# Side-chain variants of a nanobody against a bacterial metal-dependent hydrolase

The site on this bacterial metal-dependent hydrolase posed a problem of mixed chemistry. Its helices and loops presented aromatic and aliphatic side chains alongside acidic and basic ones, so a binder had to cover nonpolar surface without leaving buried polar groups unpaired. All structures and outcomes below were computed, and none was confirmed by experiment.

Target sequence: MSRFRPIDREIDFCLRRDALPAAREHFIRWYSQRGRAWLSSRVADYQSRMEAAPAGVKVQELGHRWGSCGKGDWLYFHWKAILLPARIAEYVVVHELAHLHEPHHTPAFWLRVERAMPDYAQRKAWLAEHGIDVDVL

Starting nanobody (VHH): QVQLVETGGGLVQPGGSLRLSCAASGFTFDDYYMGWARQVPGKGLEWVSRIAGFAPLYYQDSVKGRFTISRDNAKSTVYLQMNSLKPEDTAVYYCAKFVGPNPGTADLWGQGTQVTVSS

Predicted starting complex, target first:
């Protein structure tokens, strides 16, 4: 059995600080399953007005990225995305949907994001300021 | 006006249950984390629970398994379901709004609601 460490940070998941690694994995799996359902619902809400047809939604570990638009028009989201405020997670959704049309962060990309989400700049700024504090959970 | 208003406190027997509600107004509720703190008589303020946009972030060890935080974004309301109450849960309970996930980002507080657990 792997040695485990107590969580030292102020912010915890719904896990006990002294939980065994298997218990932590159970809660991460729970978050991932619920995250996929919730994020799929958000994608469905935005895809029509963004004229986007993603192949589907996957939730997994993505390292330092909150989302990715991958091969075959699949949308990928970090399992921690549901630990964001709801409107910030929706920005990640719109960001990845926009990549189905614009693979690069050009002015055309941001125009698509802004059309779908006029306040996107405030949400993007939140991630710049606070995203690292969620990522270290 | 920008405010948080707690309701649902009261007197309850040990082992009983209460549900606290915190109604938010004057800001975009879905942009923020929400949480509960309590002021125990003779002690300082302590964090009880926090919730992200959908999922809980934190429970104090003494309340895990007994208390459940939830939110209804359509109603701009955060809840604390308190089950299996103990005399040591007696406190004034405060709702708080957080800009970020760290508790130091709390920037708006309610007036508090008294919870008394006594036989």
């Amino acid at each position: 059995m792997s040695r485990f460490r107590p969580i030292d940070r102020e912010i915890d998941f719904c896990l006990r600080r002294d939980a065994l690694p298997a218990a932590r994995e159970h809660f991460i799996r729970w978050y991932s399953q619920r995250g996929r359902a919730w994020l799929s619902s958000r994608v469905a809400d935005y895809q029509s007005r963004m004229e986007a047809a993603p192949a589907g939604v996957k939730v997994q570990e993505l390292g330092h990225r909150w989302g990715s638009c991958g091969k075959g028009d699949w949308l990928y989201f970090h399992w921690k995305a549901i630990l964001l405020p709801a409107r910030i997670a929706e920005y990640v959704v719109v960001h990845e949907l926009a990549h189905l049309h614009e693979p690069h962060h050009t002015p055309a990309f941001w125009l698509r994001v802004e059309r779908a989400m006029p306040d996107y700049a405030q949400r993007k700024a939140w991630l710049a300021e606070h995203g690292i504090d969620v990522d270290v959970l | 006006q920008v405010q948080l208003v707690e309701t649902g406190g009261g007197l309850v027997q040990p082992g009983g249950s209460l549900r606290l509600s915190c109604a938010a107004s004057g800001f975009t509720f879905d942009d923020y984390y929400m949480g509960w703190a309590r002021q125990v008589p003779g002690k300082g303020l302590e964090w009880v629970s926090r919730i992200a946009g959908f999922a809980p972030l934190y429970y104090q060890d003494s309340v895990k398994g007994r208390f459940t935080i939830s939110r209804d974004n359509a109603k701009s309301t955060v809840y604390l379901q308190m089950n299996s109450l103990k005399p040591e849960d007696t406190a004034v309970y405060y709702c708080a709004k957080f800009v970020g996930p760290n508790p130091g980002t709390a920037d708006l507080w309610g007036q508090g609601t008294q919870v008394t657990v006594s036989s």

Residues were numbered sequentially along each chain, not by an antibody scheme. In the starting model, the binder's CDR1 lay against target L83 and P85 to R87, CDR2 reached target Y31, W38 and I82 to L84, and CDR3 ran along the target helix bearing W126, H130, D133 and V134.

## Round 1: G100E

Against the target, the G100E variant was predicted to perform far worse than the starting design. Binder G100, in CDR3, had only grazed target W126 and H130, and the glutamate variant could not be placed reliably. The loop may have needed glycine's small size or backbone freedom to lie against this helix. The change was discarded.

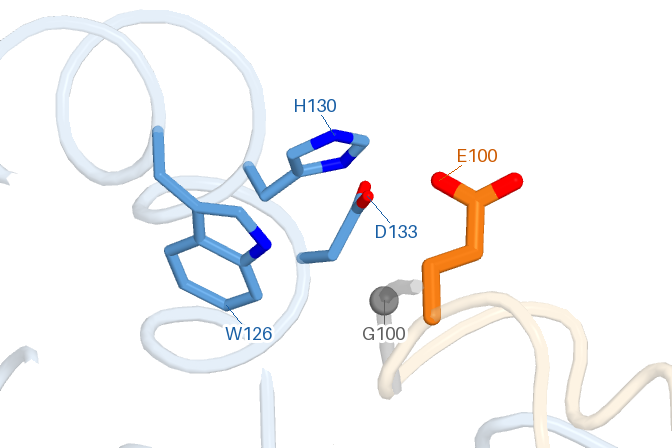
G100E, with the old residue in gray, the new side chain in orange and target W126, H130 and D133 in blue. Throughout, dashed lines are the polar contacts of just the one model drawn; only those that persist from model to model count as bonds in the text.

## Round 2: G53E

Compared with the starting design, G53E was modelled as far weaker. Binder G53, in CDR2, had formed a main-chain hydrogen bond with the backbone of target L84, whereas the variant had no dependable binding mode. Backbones this close probably left little room for a side chain, especially a charged one. Glycine was retained.

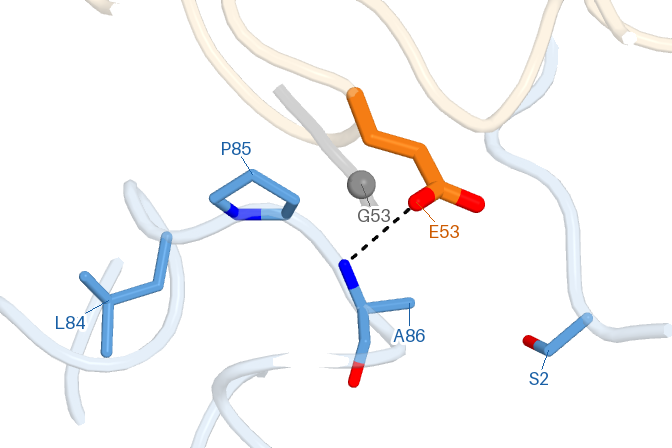
G53E beside target S2, L84, P85 and A86.

## Round 3: N102V

With N102V, affinity for the target was expected to decrease. Binder N102, in CDR3, had rested against target D133, and with valine the arrangement of the complex became uncertain. An amide can donate a hydrogen bond to a carboxylate, so a nonpolar replacement plausibly suited this acidic neighbor less well. The change was not kept.

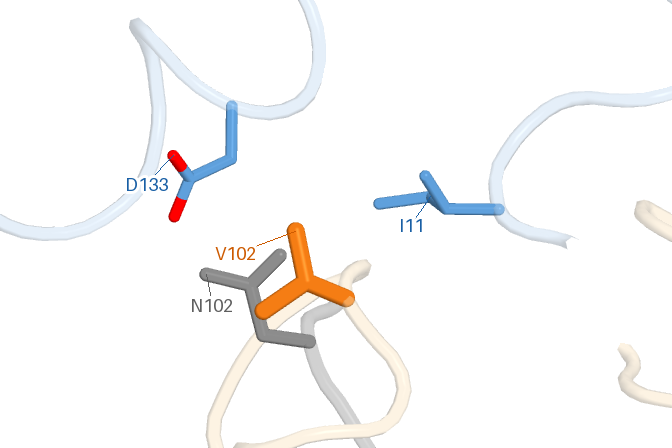
N102V with target I11 and D133.

## Round 4: A55L and Y59R

The modelled interaction of the variant carrying A55L and Y59R lost a great deal of strength against the starting design. In CDR2, binder A55 had contacted target Y31 and I82, and binder Y59 had contacted target C14. No trustworthy complex emerged for the variant. Crowding by leucine or the new charge on arginine could have been responsible, but their effects were inseparable, and both were dropped.

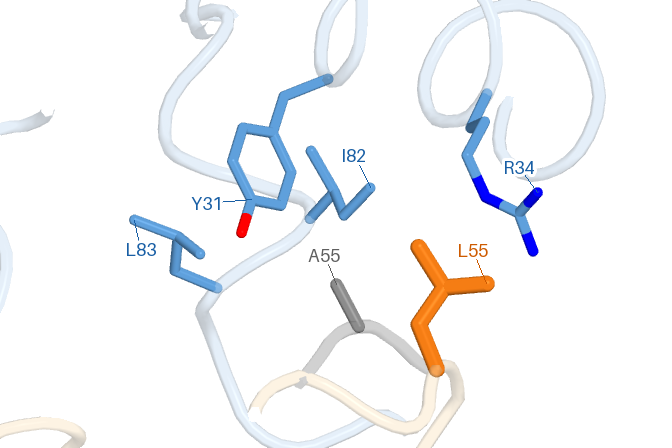
A55L among target Y31, R34, I82 and L83.

## Round 5: P56N and N102L

The prediction for P56N with N102L read as a probable loss in affinity. The backbone of binder P56, in CDR2, had hydrogen-bonded to target Y31, and binder N102 had lain against target D133. The variant's contacts could not be assigned with confidence. Removing proline may have loosened CDR2, and leucine again put a nonpolar group near an acid, but neither effect was isolated. The starting design remained the best design so far.

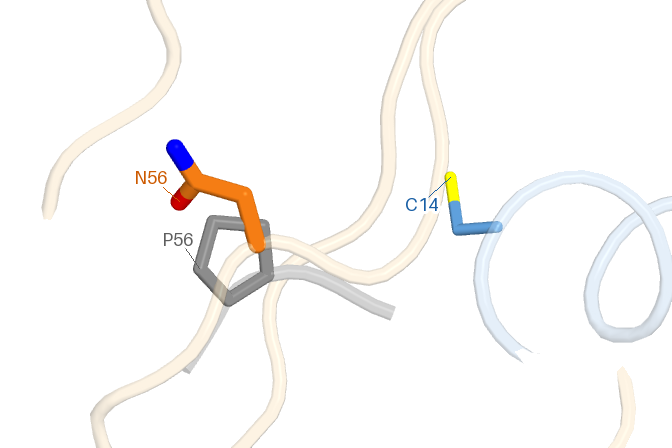
P56N near target C14.

## Round 6: D30E

The D30E variant was predicted to perform on par with the best design so far. At this CDR1 position, both aspartate and glutamate touched target R87 and made main-chain hydrogen bonds to the backbone of target A86 and R87. Such bonds depend little on side-chain length, which probably explained why the extra methylene was tolerated. Aspartate stayed in place.

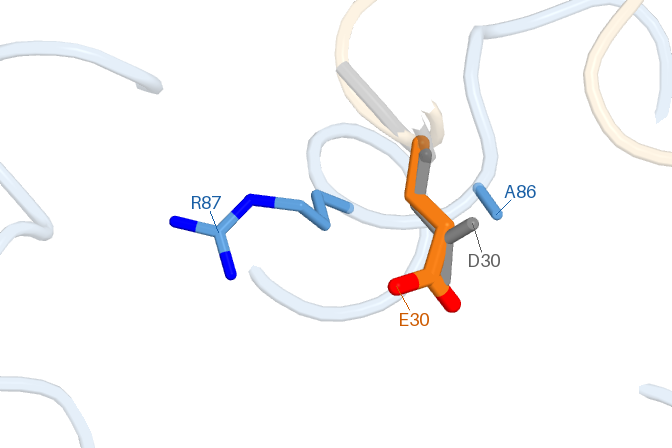
D30E alongside target A86 and R87.

## Round 7: Y33W

Relative to the best design so far, Y33W was computed to be far weaker. Binder Y33, in CDR1, had hydrogen-bonded to the backbone of target L83 while lying against target P85 and W126. The tryptophan variant found no convincing placement. Tryptophan is aromatic but larger and lacks the hydroxyl, suggesting that this spot depended on tyrosine's particular shape and polar tip. The change was rejected.

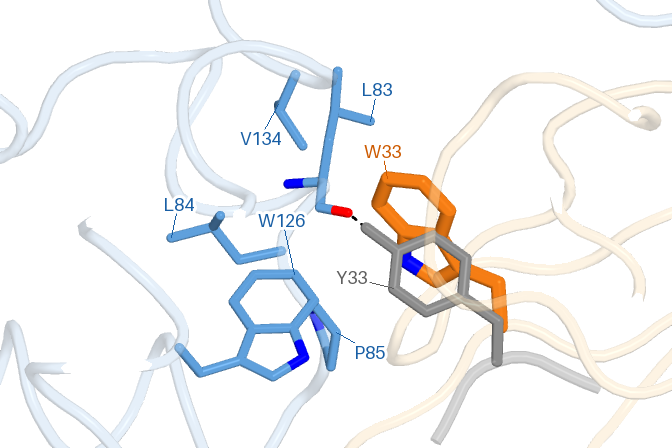
Y33W with target L83, L84, P85, W126 and V134.

## Round 8: A55L and V99L

With A55L and V99L together, affinity was expected to fall sharply. Binder A55 had sat against target Y31 and I82. Binder V99, in CDR3, had touched target H130 and hydrogen-bonded through its backbone to target W126. The variant's geometry was too uncertain to interpret. Both changes added bulk at existing contacts, but this round could not apportion the loss, and neither was kept.

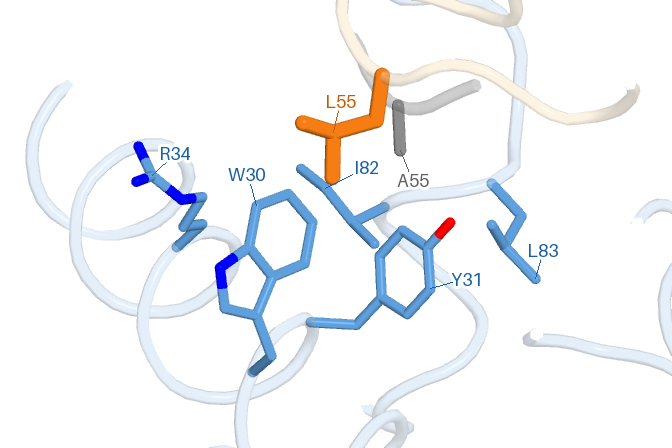
A55L with target W30, Y31, R34, I82 and L83.

## Round 9: A55V

The predicted interaction of the A55V variant gained strength over the best design so far. Valine preserved alanine's contacts with target Y31 and I82 and also reached target W30. Its short, branched side chain appeared to fill nonpolar space that alanine had left empty. Leucine may have been too long for that space, although it was only tested alongside other changes. A55V was carried forward.

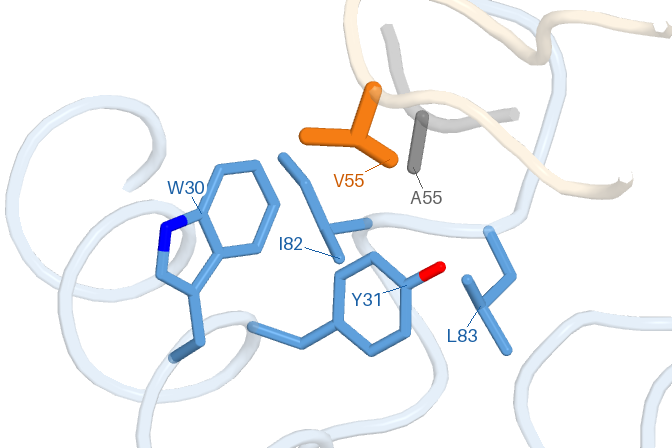
A55V among target W30, Y31, I82 and L83.

## Round 10: V99L

V99L, made on the A55V design, read as a probable loss in predicted affinity. Leucine kept the main-chain hydrogen bond to target W126 but gave up valine's contact with target H130. Branching close to the backbone may have suited this helix face better than extra length. Valine was retained.

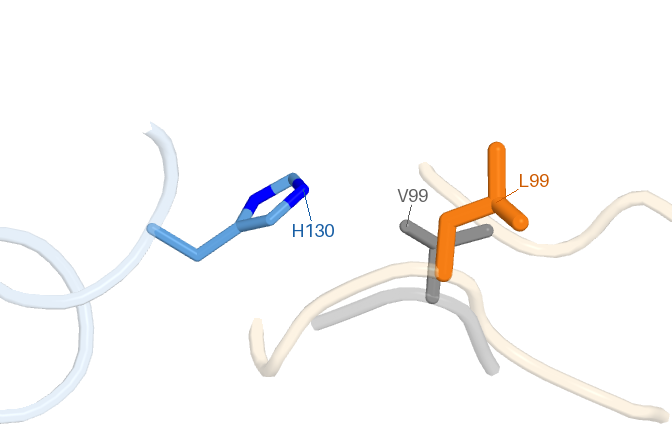
V99L next to target H130.

## Round 11: Y33N

Against the target, the Y33N variant was predicted to perform far worse than the best design so far. Tyrosine had bridged the backbone of target L83 and the rings of target P85 and W126, and no reliable complex was obtained with asparagine. The amide was probably too short to reproduce the hydrogen bond and offered no ring for packing. With both a larger and a smaller replacement disfavored, binder Y33 stayed.

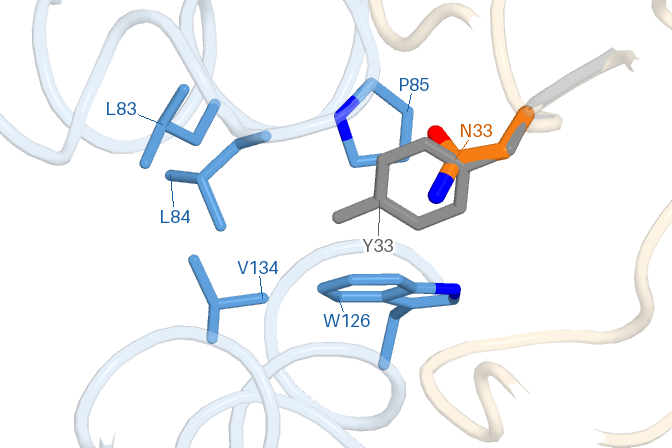
Y33N, with the variant laid onto the earlier design's pose, near target L83, L84, P85, W126 and V134.

## Round 12: L57F

Compared with the best design so far, L57F was modelled as stronger. In the A55V design, binder L57 of CDR2 had contacted target F13 and L83 and shared a backbone hydrogen bond with target C14. Phenylalanine kept only the contact with target F13. Elsewhere, binder V55 gained contact with target R34, and binder N102 now touched and hydrogen-bonded to target D133.

The local contacts alone did not explain the gain, which may have come from pairing aromatic rings or from small adjustments of the loops. L57F was carried forward with A55V.

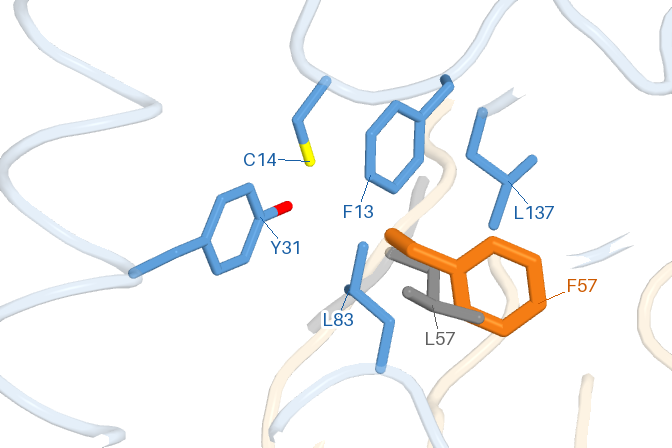
L57F with target F13, C14, Y31, L83 and L137.

## Round 13: P103K

With P103K, affinity was expected to drop steeply from that of the best design so far. Binder P103, in CDR3, had leaned on target E10, and the lysine variant could not be positioned with any certainty. Although lysine could in principle pair with that acid, proline's restraint on the loop probably mattered more. The change was discarded.

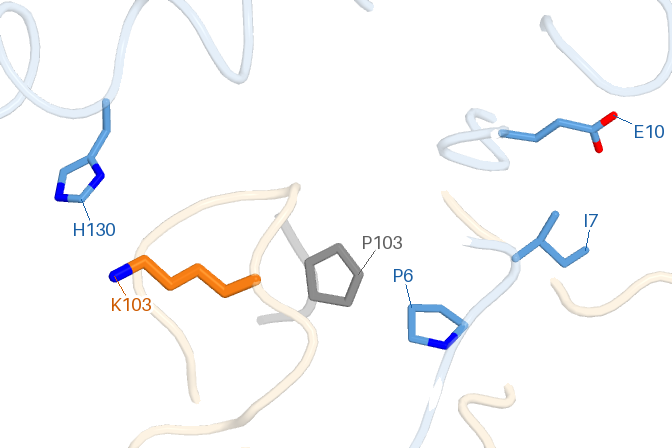
P103K near target P6, I7, E10 and H130.

## Round 14: V55A

The computed interaction of the V55A variant lost much strength against the best design so far. Valine had contacted target W30, Y31, R34 and I82, whereas alanine reached only target Y31. This reversal, made with binder F57 present, supported the inference that valine filled space that alanine could not. Valine was kept.

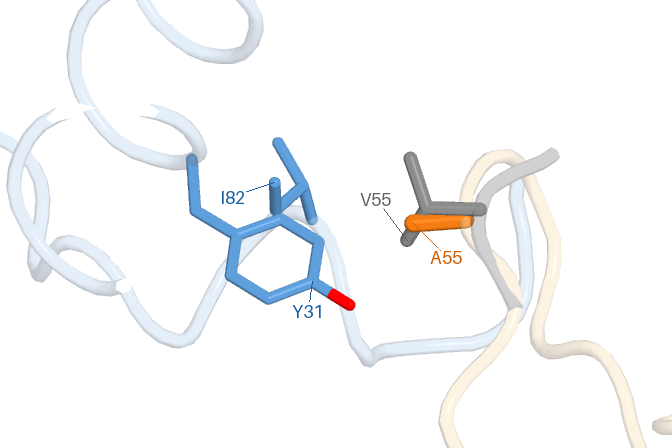
V55A, with the old binder laid onto the new pose, beside target Y31 and I82.

## Round 15: P101L

The prediction for P101L pointed to a probable loss in affinity. At this CDR3 position, leucine maintained proline's contacts with target D133 and V134 and added target L137. However, neighboring binder N102 lost both its packing and its hydrogen bond with target D133. The added nonpolar contact seemed to come at the expense of loop geometry, and the change was not adopted.

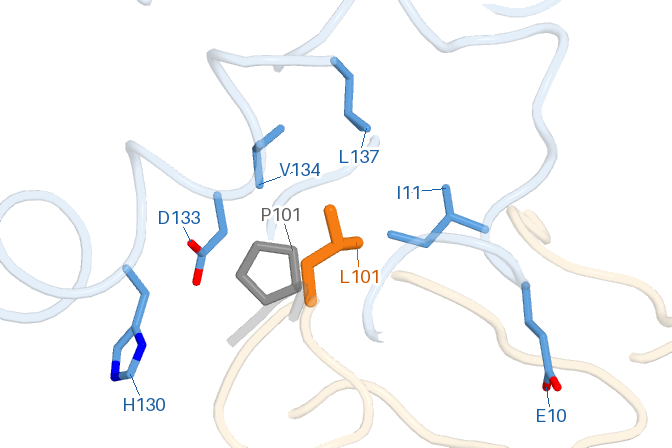
P101L with target E10, I11, H130, D133, V134 and L137.

## Round 16: R50N and P101A

The variant combining R50N and P101A was predicted to perform far worse than the best design so far. Binder R50, in CDR2, had made only glancing contact with target E10, while binder P101 had rested on target D133 and V134. The variant yielded no well-defined complex. Losing a positive charge near acidic target residues or losing rigidity in CDR3 could each have contributed. Neither change was tested alone, and neither was kept.

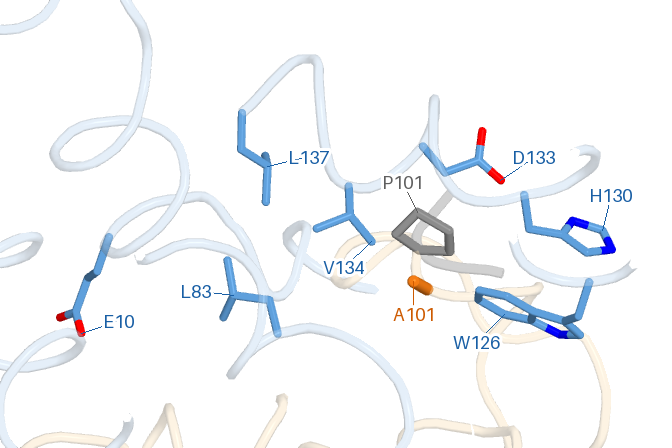
P101A with target residues including W126, H130, D133 and V134.

## Round 17: D31Y and F98Q

Relative to the best design so far, D31Y with F98Q was modelled as stronger. Binder D31, in CDR1, had formed a salt bridge with target R87. Tyrosine instead lay against target R87, I88, Q122 and R123 and hydrogen-bonded to target D119 and Q122. Binder position 98, in CDR3, made no consistent target contact as either residue, and the nanobody's placement on the target shifted.

The broader reach of tyrosine offered a plausible explanation, but glutamine could have acted indirectly through CDR3, so the gain belonged to the pair. Both changes were kept.

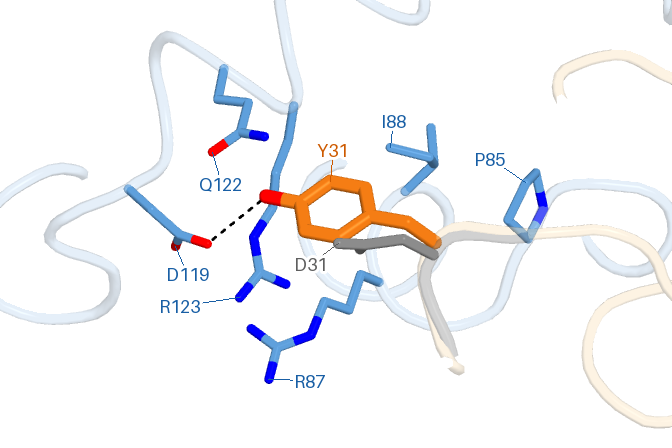
D31Y among target P85, R87, I88, D119, Q122 and R123.

## The final design

The best design overall carried D31Y, A55V, L57F and F98Q. It was predicted to bind far better than the starting design, and its interface was modelled with confidence.

Final sequence: QVQLVETGGGLVQPGGSLRLSCAASGFTFDYYYMGWARQVPGKGLEWVSRIAGFVPFYYQDSVKGRFTISRDNAKSTVYLQMNSLKPEDTAVYYCAKQVGPNPGTADLWGQGTQVTVSS

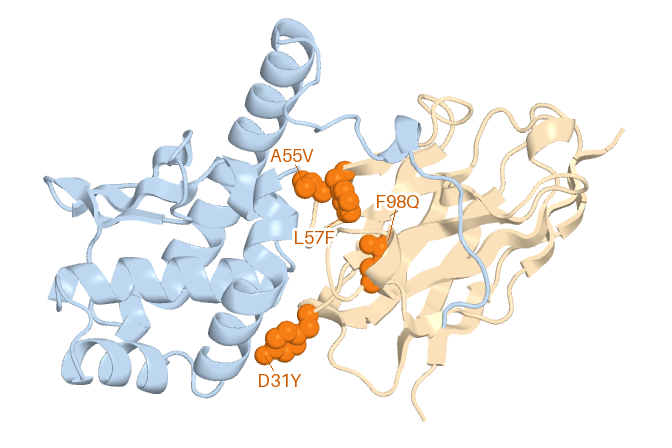
The whole final complex, with the target in pale blue, the binder in pale orange and the side chains that differ from the start as orange spheres.

## What this target wanted from a binder

In CDR1, the predictions favored tyrosine at binder position 33, where it bonded to the backbone of target L83 and packed against target P85 and W126. They also favored tyrosine at binder position 31, reaching target D119 and Q122, at least when accompanied by binder Q98. Binder position 30 bonded through its backbone and accepted either acidic residue.

In CDR2, they favored glycine at binder position 53 against the target backbone, and a compact, branched valine at 55 against target W30, Y31 and I82. Phenylalanine was preferred to leucine at binder position 57, although it was not among the final model's contacts. In that model, binder F54 covered target W38 and A86, binder R50 formed a salt bridge with target D12, and binder framework residues L45 and W109 met target F4, but none of these was varied alone.

In CDR3, the predictions favored keeping binder V99, G100, P101, N102 and P103, a run of compact or shape-setting residues with an amide near target D133. They argued against putting glutamate in place of the interface glycines, replacing the CDR3 prolines, making binder position 102 nonpolar, or extending to leucine at binder position 99 and possibly 55.